The target was a BLUF domain-containing protein from Paracoccus. Its binding site spanned a helical surface and a neighbouring stretch of strand and loops, and the binder was a nanobody, numbered sequentially along its chain.

The target sequence: MTSDLADIEGLAYYLYRSAARPGLNGEDLQLILSSARRRNQSLGLTGCLHHEDGLFFQWLEGPADGLREVVALLEADERHQDLLVLDQGALQHRRFQDWRMRFSDRDRASLMDWFAGSDSSTVHRGDYVGGVVAFMMSVTV

The starting nanobody: EVQLVESGGGVVQPGGSLRLSCVASRINFSNRDMAWYRQTPGNQRDWLATIYDNGKTNYADSVKGRFTVSRDNAKNTVYLQMNSLRPEDTALYYCRDDDQLYWGQGTLVTVSS

Predicted structure:
Amino acid sequence: MTSDLADIEGLAYYLYRSAARPGLNGEDLQLILSSARRRNQSLGLTGCLHHEDGLFFQWLEGPADGLREVVALLEADERHQDLLVLDQGALQHRRFQDWRMRFSDRDRASLMDWFAGSDSSTVHRGDYVGGVVAFMMSVTV
Amino acid sequence: EVQLVESGGGVVQPGGSLRLSCVASRINFSNRDMAWYRQTPGNQRDWLATIYDNGKTNYADSVKGRFTVSRDNAKNTVYLQMNSLRPEDTALYYCRDDDQLYWGQGTLVTVSS
Repeated sequence: MTSDLADIEGLAYYLYRSAARPGLNGEDLQLILSSARRRNQSLGLTGCLHHEDGLFFQWLEGPADGLREVVALLEADERHQDLLVLDQGALQHRRFQDWRMRFSDRDRASLMDWFAGSDSSTVHRGDYVGGVVAFMMSVTV
Repeated sequence: EVQLVESGGGVVQPGGSLRLSCVASRINFSNRDMAWYRQTPGNQRDWLATIYDNGKTNYADSVKGRFTVSRDNAKNTVYLQMNSLRPEDTALYYCRDDDQLYWGQGTLVTVSS
């Protein structure tokens, strides 16, 4: 069963992981956030970007047309590589309604600590996507 | 529309202290990450400190140990306590919702003998 964005009209989401370009520094990250926030405002998108240990995890949500446009830009963006779609699909209501792009990193909360504290006692390794989703949703609170 | 008003700036001698305040309105303040920045003429705004919604803090190396960020969610206010001030701390200081697109007017801090 595919949940490809191309088939969705209305509200959708897209969750991915990627590797940050080697040598990406804090100034580069601020530029990424600034452009993402402006773009999200323009396209009616909301979301969260988590950066930890050289990896990006991003949840984007909003009108499917705007989301497809941003996904195409992400796939061409040289500031990261090895993009892996973790999940995508139709969405009933926004999870990050109050955020153009919430930023999260190890200083705010650690995804690796989240897995170590949560997954080692209760969650199967095959539930990686579910763990990432749960973590991203914890950032909304 | 989000409104943030910085205050508490002024003139102080080297080694002195100031406490800046930033009052936020029209936002759900308790779930926002708040940050302080400063700017000197002709330069980019420099990040100084962040206080997250969960109370954790992070500081730029240039101010670590001298500046302390704190928040009072009941008053929709974030503070920047600045100690051991130096002439190079002279700048226009801004507070910001982390996700905000625009800058306010800021509050001026002048450190001079």

Every structure and binding effect here came from computation, and none should be taken as an experimental finding. In the starting model, the nanobody's CDR3 lay against target R37, R38, Q41 and the loop around R100, while CDR1 and CDR2 reached toward target W99, R102, D107 and R108. Each mutation was made on the binder, using the best design so far, the current lead.

Scoring the first mutant, D99Q, suggested far poorer binding. This CDR3 aspartate had formed salt bridges with target R37 and R100 and hydrogen bonds to the backbone of R100 and M101. Glutamine is longer and uncharged, and with it the model could not place the binder reliably.

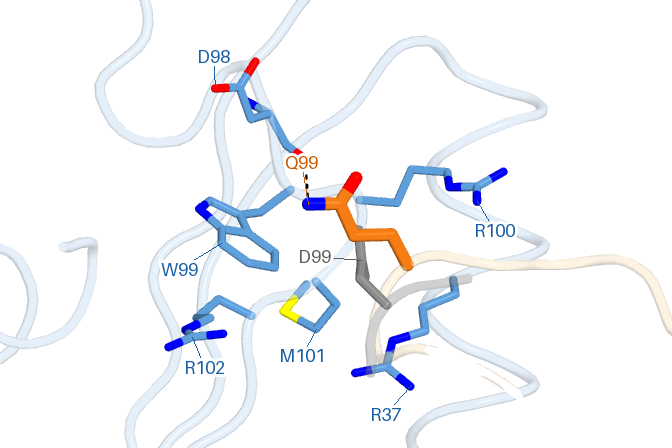
D99Q beside target R37, R100 and M101, with the old side chain gray, the new one orange and target residues blue. Dashes in these pictures mark polar contacts in a single prediction; only those that persist from model to model count as bonds in the text.

Predicted affinity following R32N, in CDR1, increased. The arginine had rested on target W99 and hydrogen-bonded to the backbone of target D98, whereas asparagine made no lasting contact. Instead, binder N31 engaged W99, and binder Q100 bonded to that D98 backbone. Removing the long side chain may have let its neighbours settle in. R32N became the current lead.

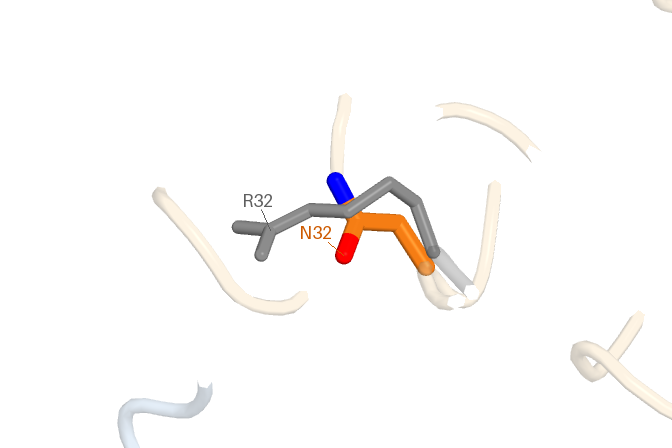
R32N, with the old binder overlaid on the new pose and no target residue near enough to draw.

Grafting D99W onto the current lead greatly loosened its modelled grip. In this lead, the aspartate paired with target R37 and still bonded to the R100 and M101 backbone. Tryptophan offered bulk without the carboxylate, and no dependable pose emerged.

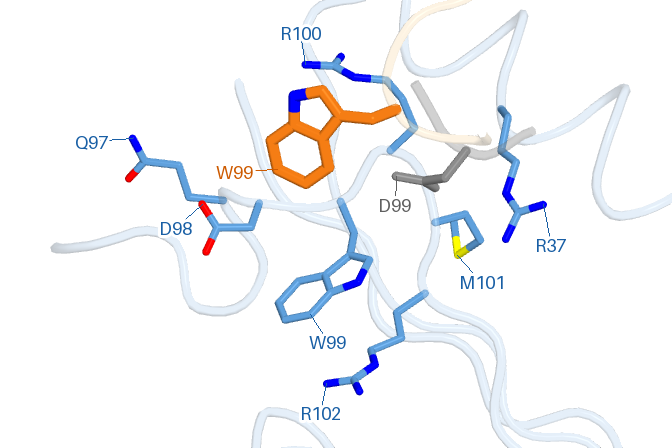
D99W overlaid on the earlier design's pose, near target R37, W99, R100 and M101.

The L101V mutant's predicted binding underperformed the current lead. Leucine in CDR3 had lain against target R37, R38 and Q41, and the shorter valine no longer reached R38. Binder Q100 gained a backbone hydrogen bond to Q41, but binder D98 lost one to R37. Leucine's extra reach seemed to matter along this helix.

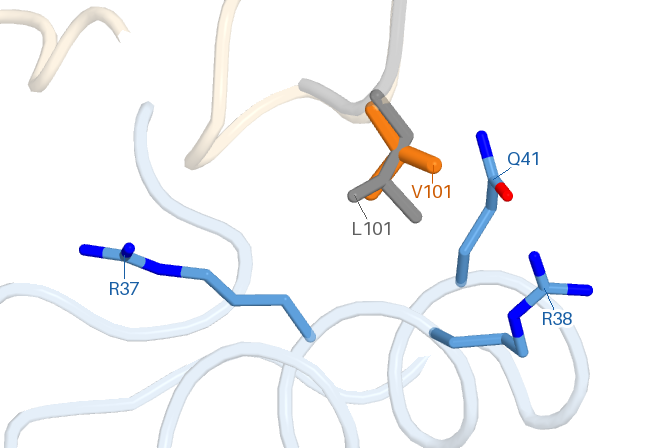
L101V against target R37, R38 and Q41.

D33L sharply destabilized the modelled complex. This CDR1 aspartate, initially paired with target R102, formed a salt bridge with R37 in the current lead. Leucine left the binder without a convincing placement, probably because a hydrocarbon side chain could not balance the arginine's charge.

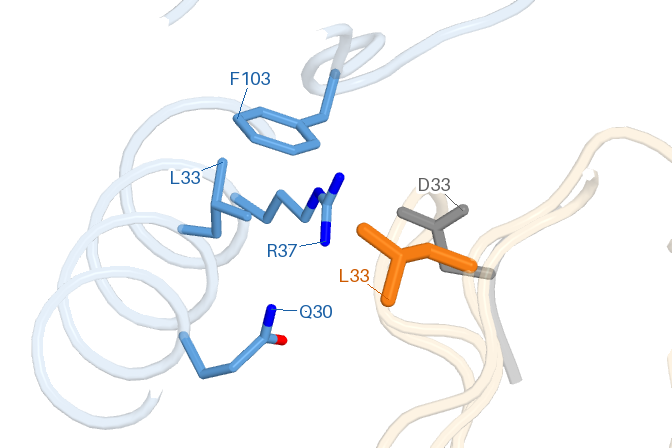
D33L near target Q30, L33, R37 and F103.

Scoring D99E pointed to poorer binding. Glutamate kept the salt bridge to target R37, the contact with W99 and the backbone hydrogen bonds, but no longer nestled against R37 and R100. The charge suited the site, though the longer chain may have fitted less snugly.

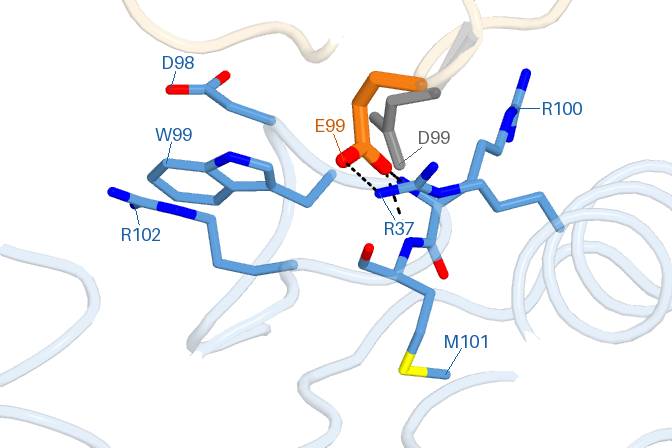
D99E among target R37, W99, R100 and M101.

Following Q100I, predicted affinity fell steeply. The CDR3 glutamine had hydrogen-bonded to the backbone of target D98. Isoleucine's side chain cannot do that, and the model found no trustworthy pose. The lost bond may have been responsible, or the branched residue may have disturbed the loop.

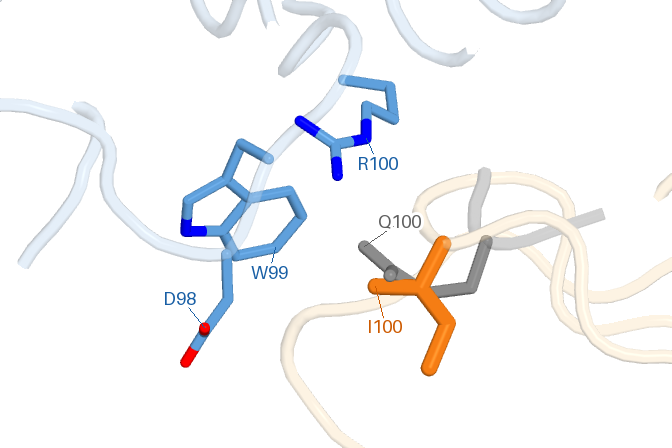
Q100I beside target D98, W99 and R100.

Introducing N54Y into CDR2 improved the modelled grip. Asparagine had only grazed target D107 and R108. Tyrosine lay against both and hydrogen-bonded to D105, while binder K56 also came to rest on D105. A broad ring with a polar tip appeared well suited to this charged surface. N54Y joined R32N in the current lead.

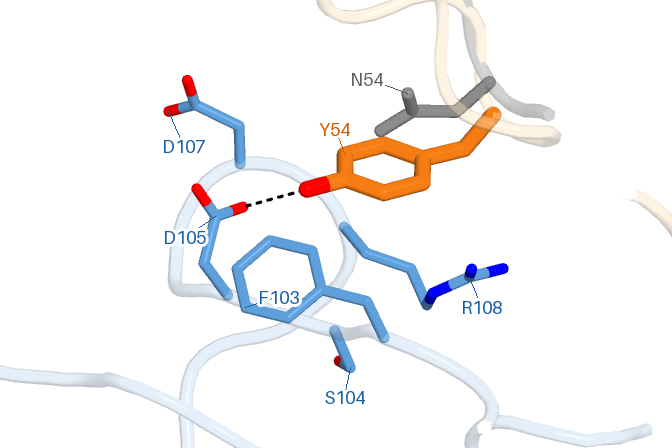
N54Y alongside target D105, D107 and R108.

The Y54S mutant was predicted to fall far short of the current lead. Serine still touched target R108 but gave up the D107 contact and the D105 hydrogen bond, and binder D98 lost its backbone bond to R37. As with asparagine, a small polar group apparently could not span the patch.

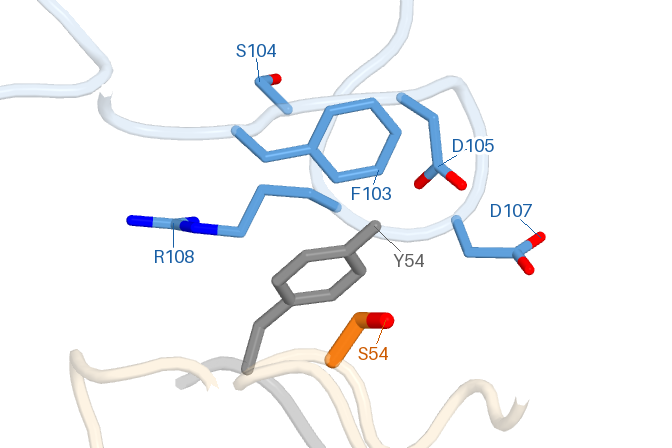
Y54S near target D105, D107 and R108.

K56Y strongly destabilized the computed complex. This CDR2 lysine had lain against target D105 and D107, forming salt bridges with both. Tyrosine merely touched D107. The residue that had helped two positions earlier was a poor substitute here, presumably because these aspartates favored a positive charge.

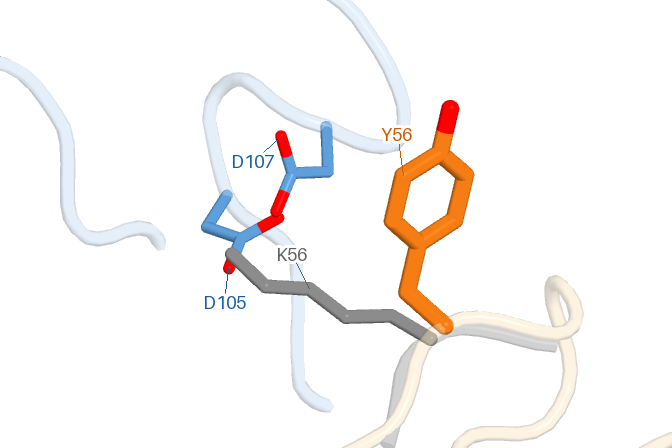
K56Y facing target D105 and D107.

Scoring D99E again, now with Y54 present, suggested essentially unchanged binding. Glutamate retained the salt bridge to target R37 and the backbone bonds to R100 and M101, with less packing as before, and binder D98 lost its own salt bridge to R37. The contacts did not explain why it was better tolerated this time. The current lead kept aspartate.

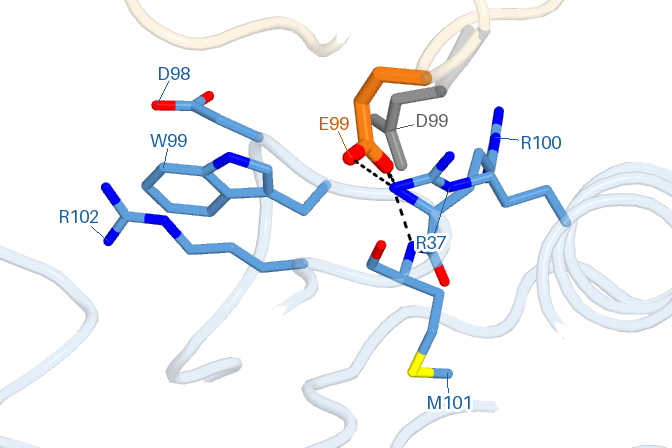
D99E in the Y54 background, near target R37, R100 and M101.

Predicted affinity after D99K dropped heavily. Lysine touched target D98 and W99 and made a backbone-to-backbone bond with R100, but the R37 salt bridge and the M101 bond were gone. Binder D98 and L101 gained some packing, yet binder N31 let go of W99 and binder D98 lost its bond to Q30. Reversing the charge beside target arginines was the likely cause.

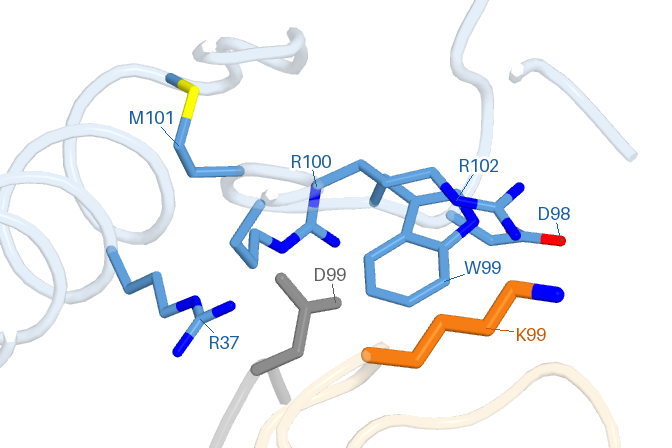
D99K among target R37, D98, W99 and R100.

Placing D99L on the current lead severely weakened its modelled grip. Of the aspartate's contacts, leucine kept only the packing against target R37. The binder shifted, and its N31 parted from target W99. Hydrophobic contact seemed no replacement for the carboxylate's salt bridge and hydrogen bonds.

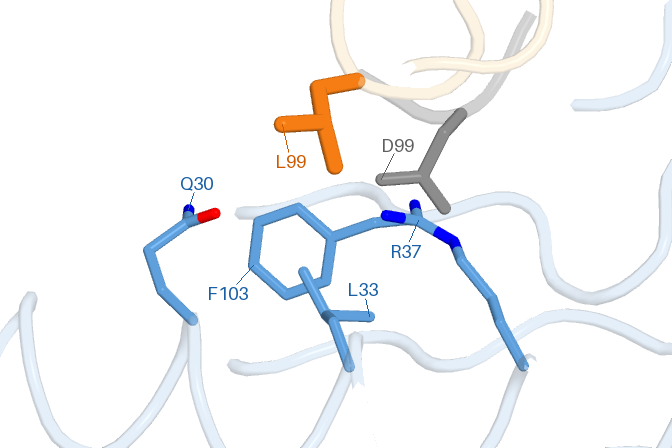
D99L, with the old binder overlaid on the new pose, near target Q30, L33, R37 and F103.

The T50S mutant's predicted binding paralleled the current lead. Serine preserved this CDR2 position's hydrogen bond to target Q30, so threonine's methyl group appeared dispensable. Binder D98 lost its salt bridge to R37 without evident cost. The mutation was not carried forward.

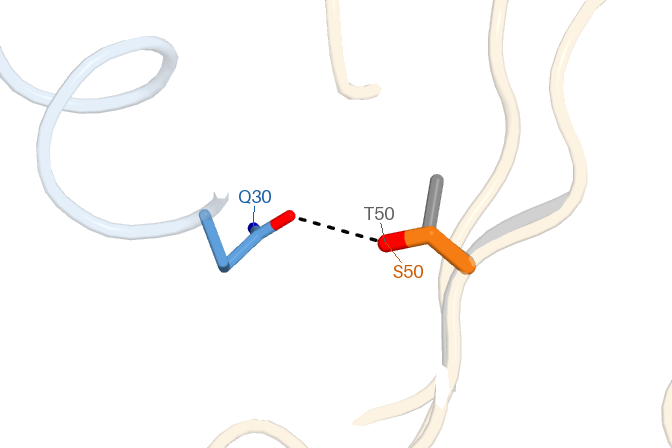
T50S next to target Q30.

D99R greatly destabilized the predicted complex. Arginine found a salt bridge with target D98, touched W99 and made a backbone bond with R100, but abandoned the pairing with R37. Binder D33 also lost R37, binder N31 lost W99, and binder R96 ended up near R37, positive against positive. New packing by binder D61 on target E27 and binder D98 on R37 did not compensate. As with lysine, the positive charge seemed to upset the surrounding network.

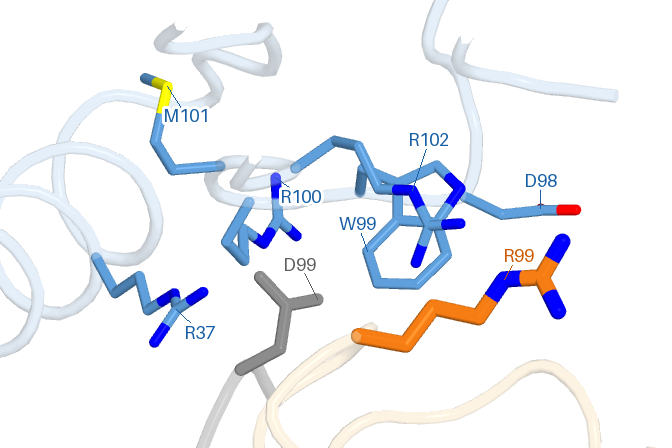
D99R among target R37, D98, W99 and R100.

The best design overall was R32N+N54Y, with a confidently modelled interface and far better predicted binding than the starting nanobody.

Its sequence: EVQLVESGGGVVQPGGSLRLSCVASRINFSNNDMAWYRQTPGNQRDWLATIYDYGKTNYADSVKGRFTVSRDNAKNTVYLQMNSLRPEDTALYYCRDDDQLYWGQGTLVTVSS

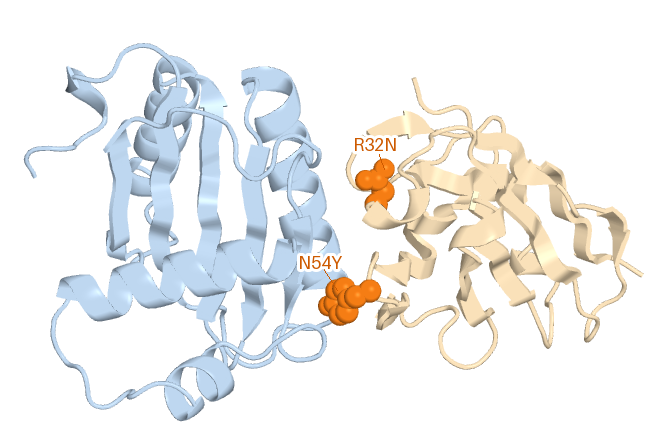
The final complex, with the target pale blue, the binder pale orange and the mutated side chains of R32N+N54Y as orange spheres.

So what did this target want? Above all, the predictions favored acidic side chains around target R37, supplied by binder D33, D98 and D99. Position 99 needed a carboxylate that could also bond to the target's R100 and M101 backbone. Aspartate was the safest, glutamate was at best its equal, and every neutral or positive replacement fared far worse. Nearby, the models preferred glutamine to isoleucine at binder position 100, leucine to valine at 101, and asparagine to arginine at 32, which left binder N31 against target W99.

In CDR2, the predictions favored tyrosine at 54 to cover target D105, D107 and R108, and lysine at 56 to pair with the aspartates. Either threonine or serine served at 50, facing target Q30. Binder D53 paired with target R102 and R108, though it was never varied. The changes to avoid, by these predictions, were shrinking the side chains at 54 and 101, and trading the charges at 33, 56 and 99 or the amide at 100 for hydrophobic or aromatic bulk.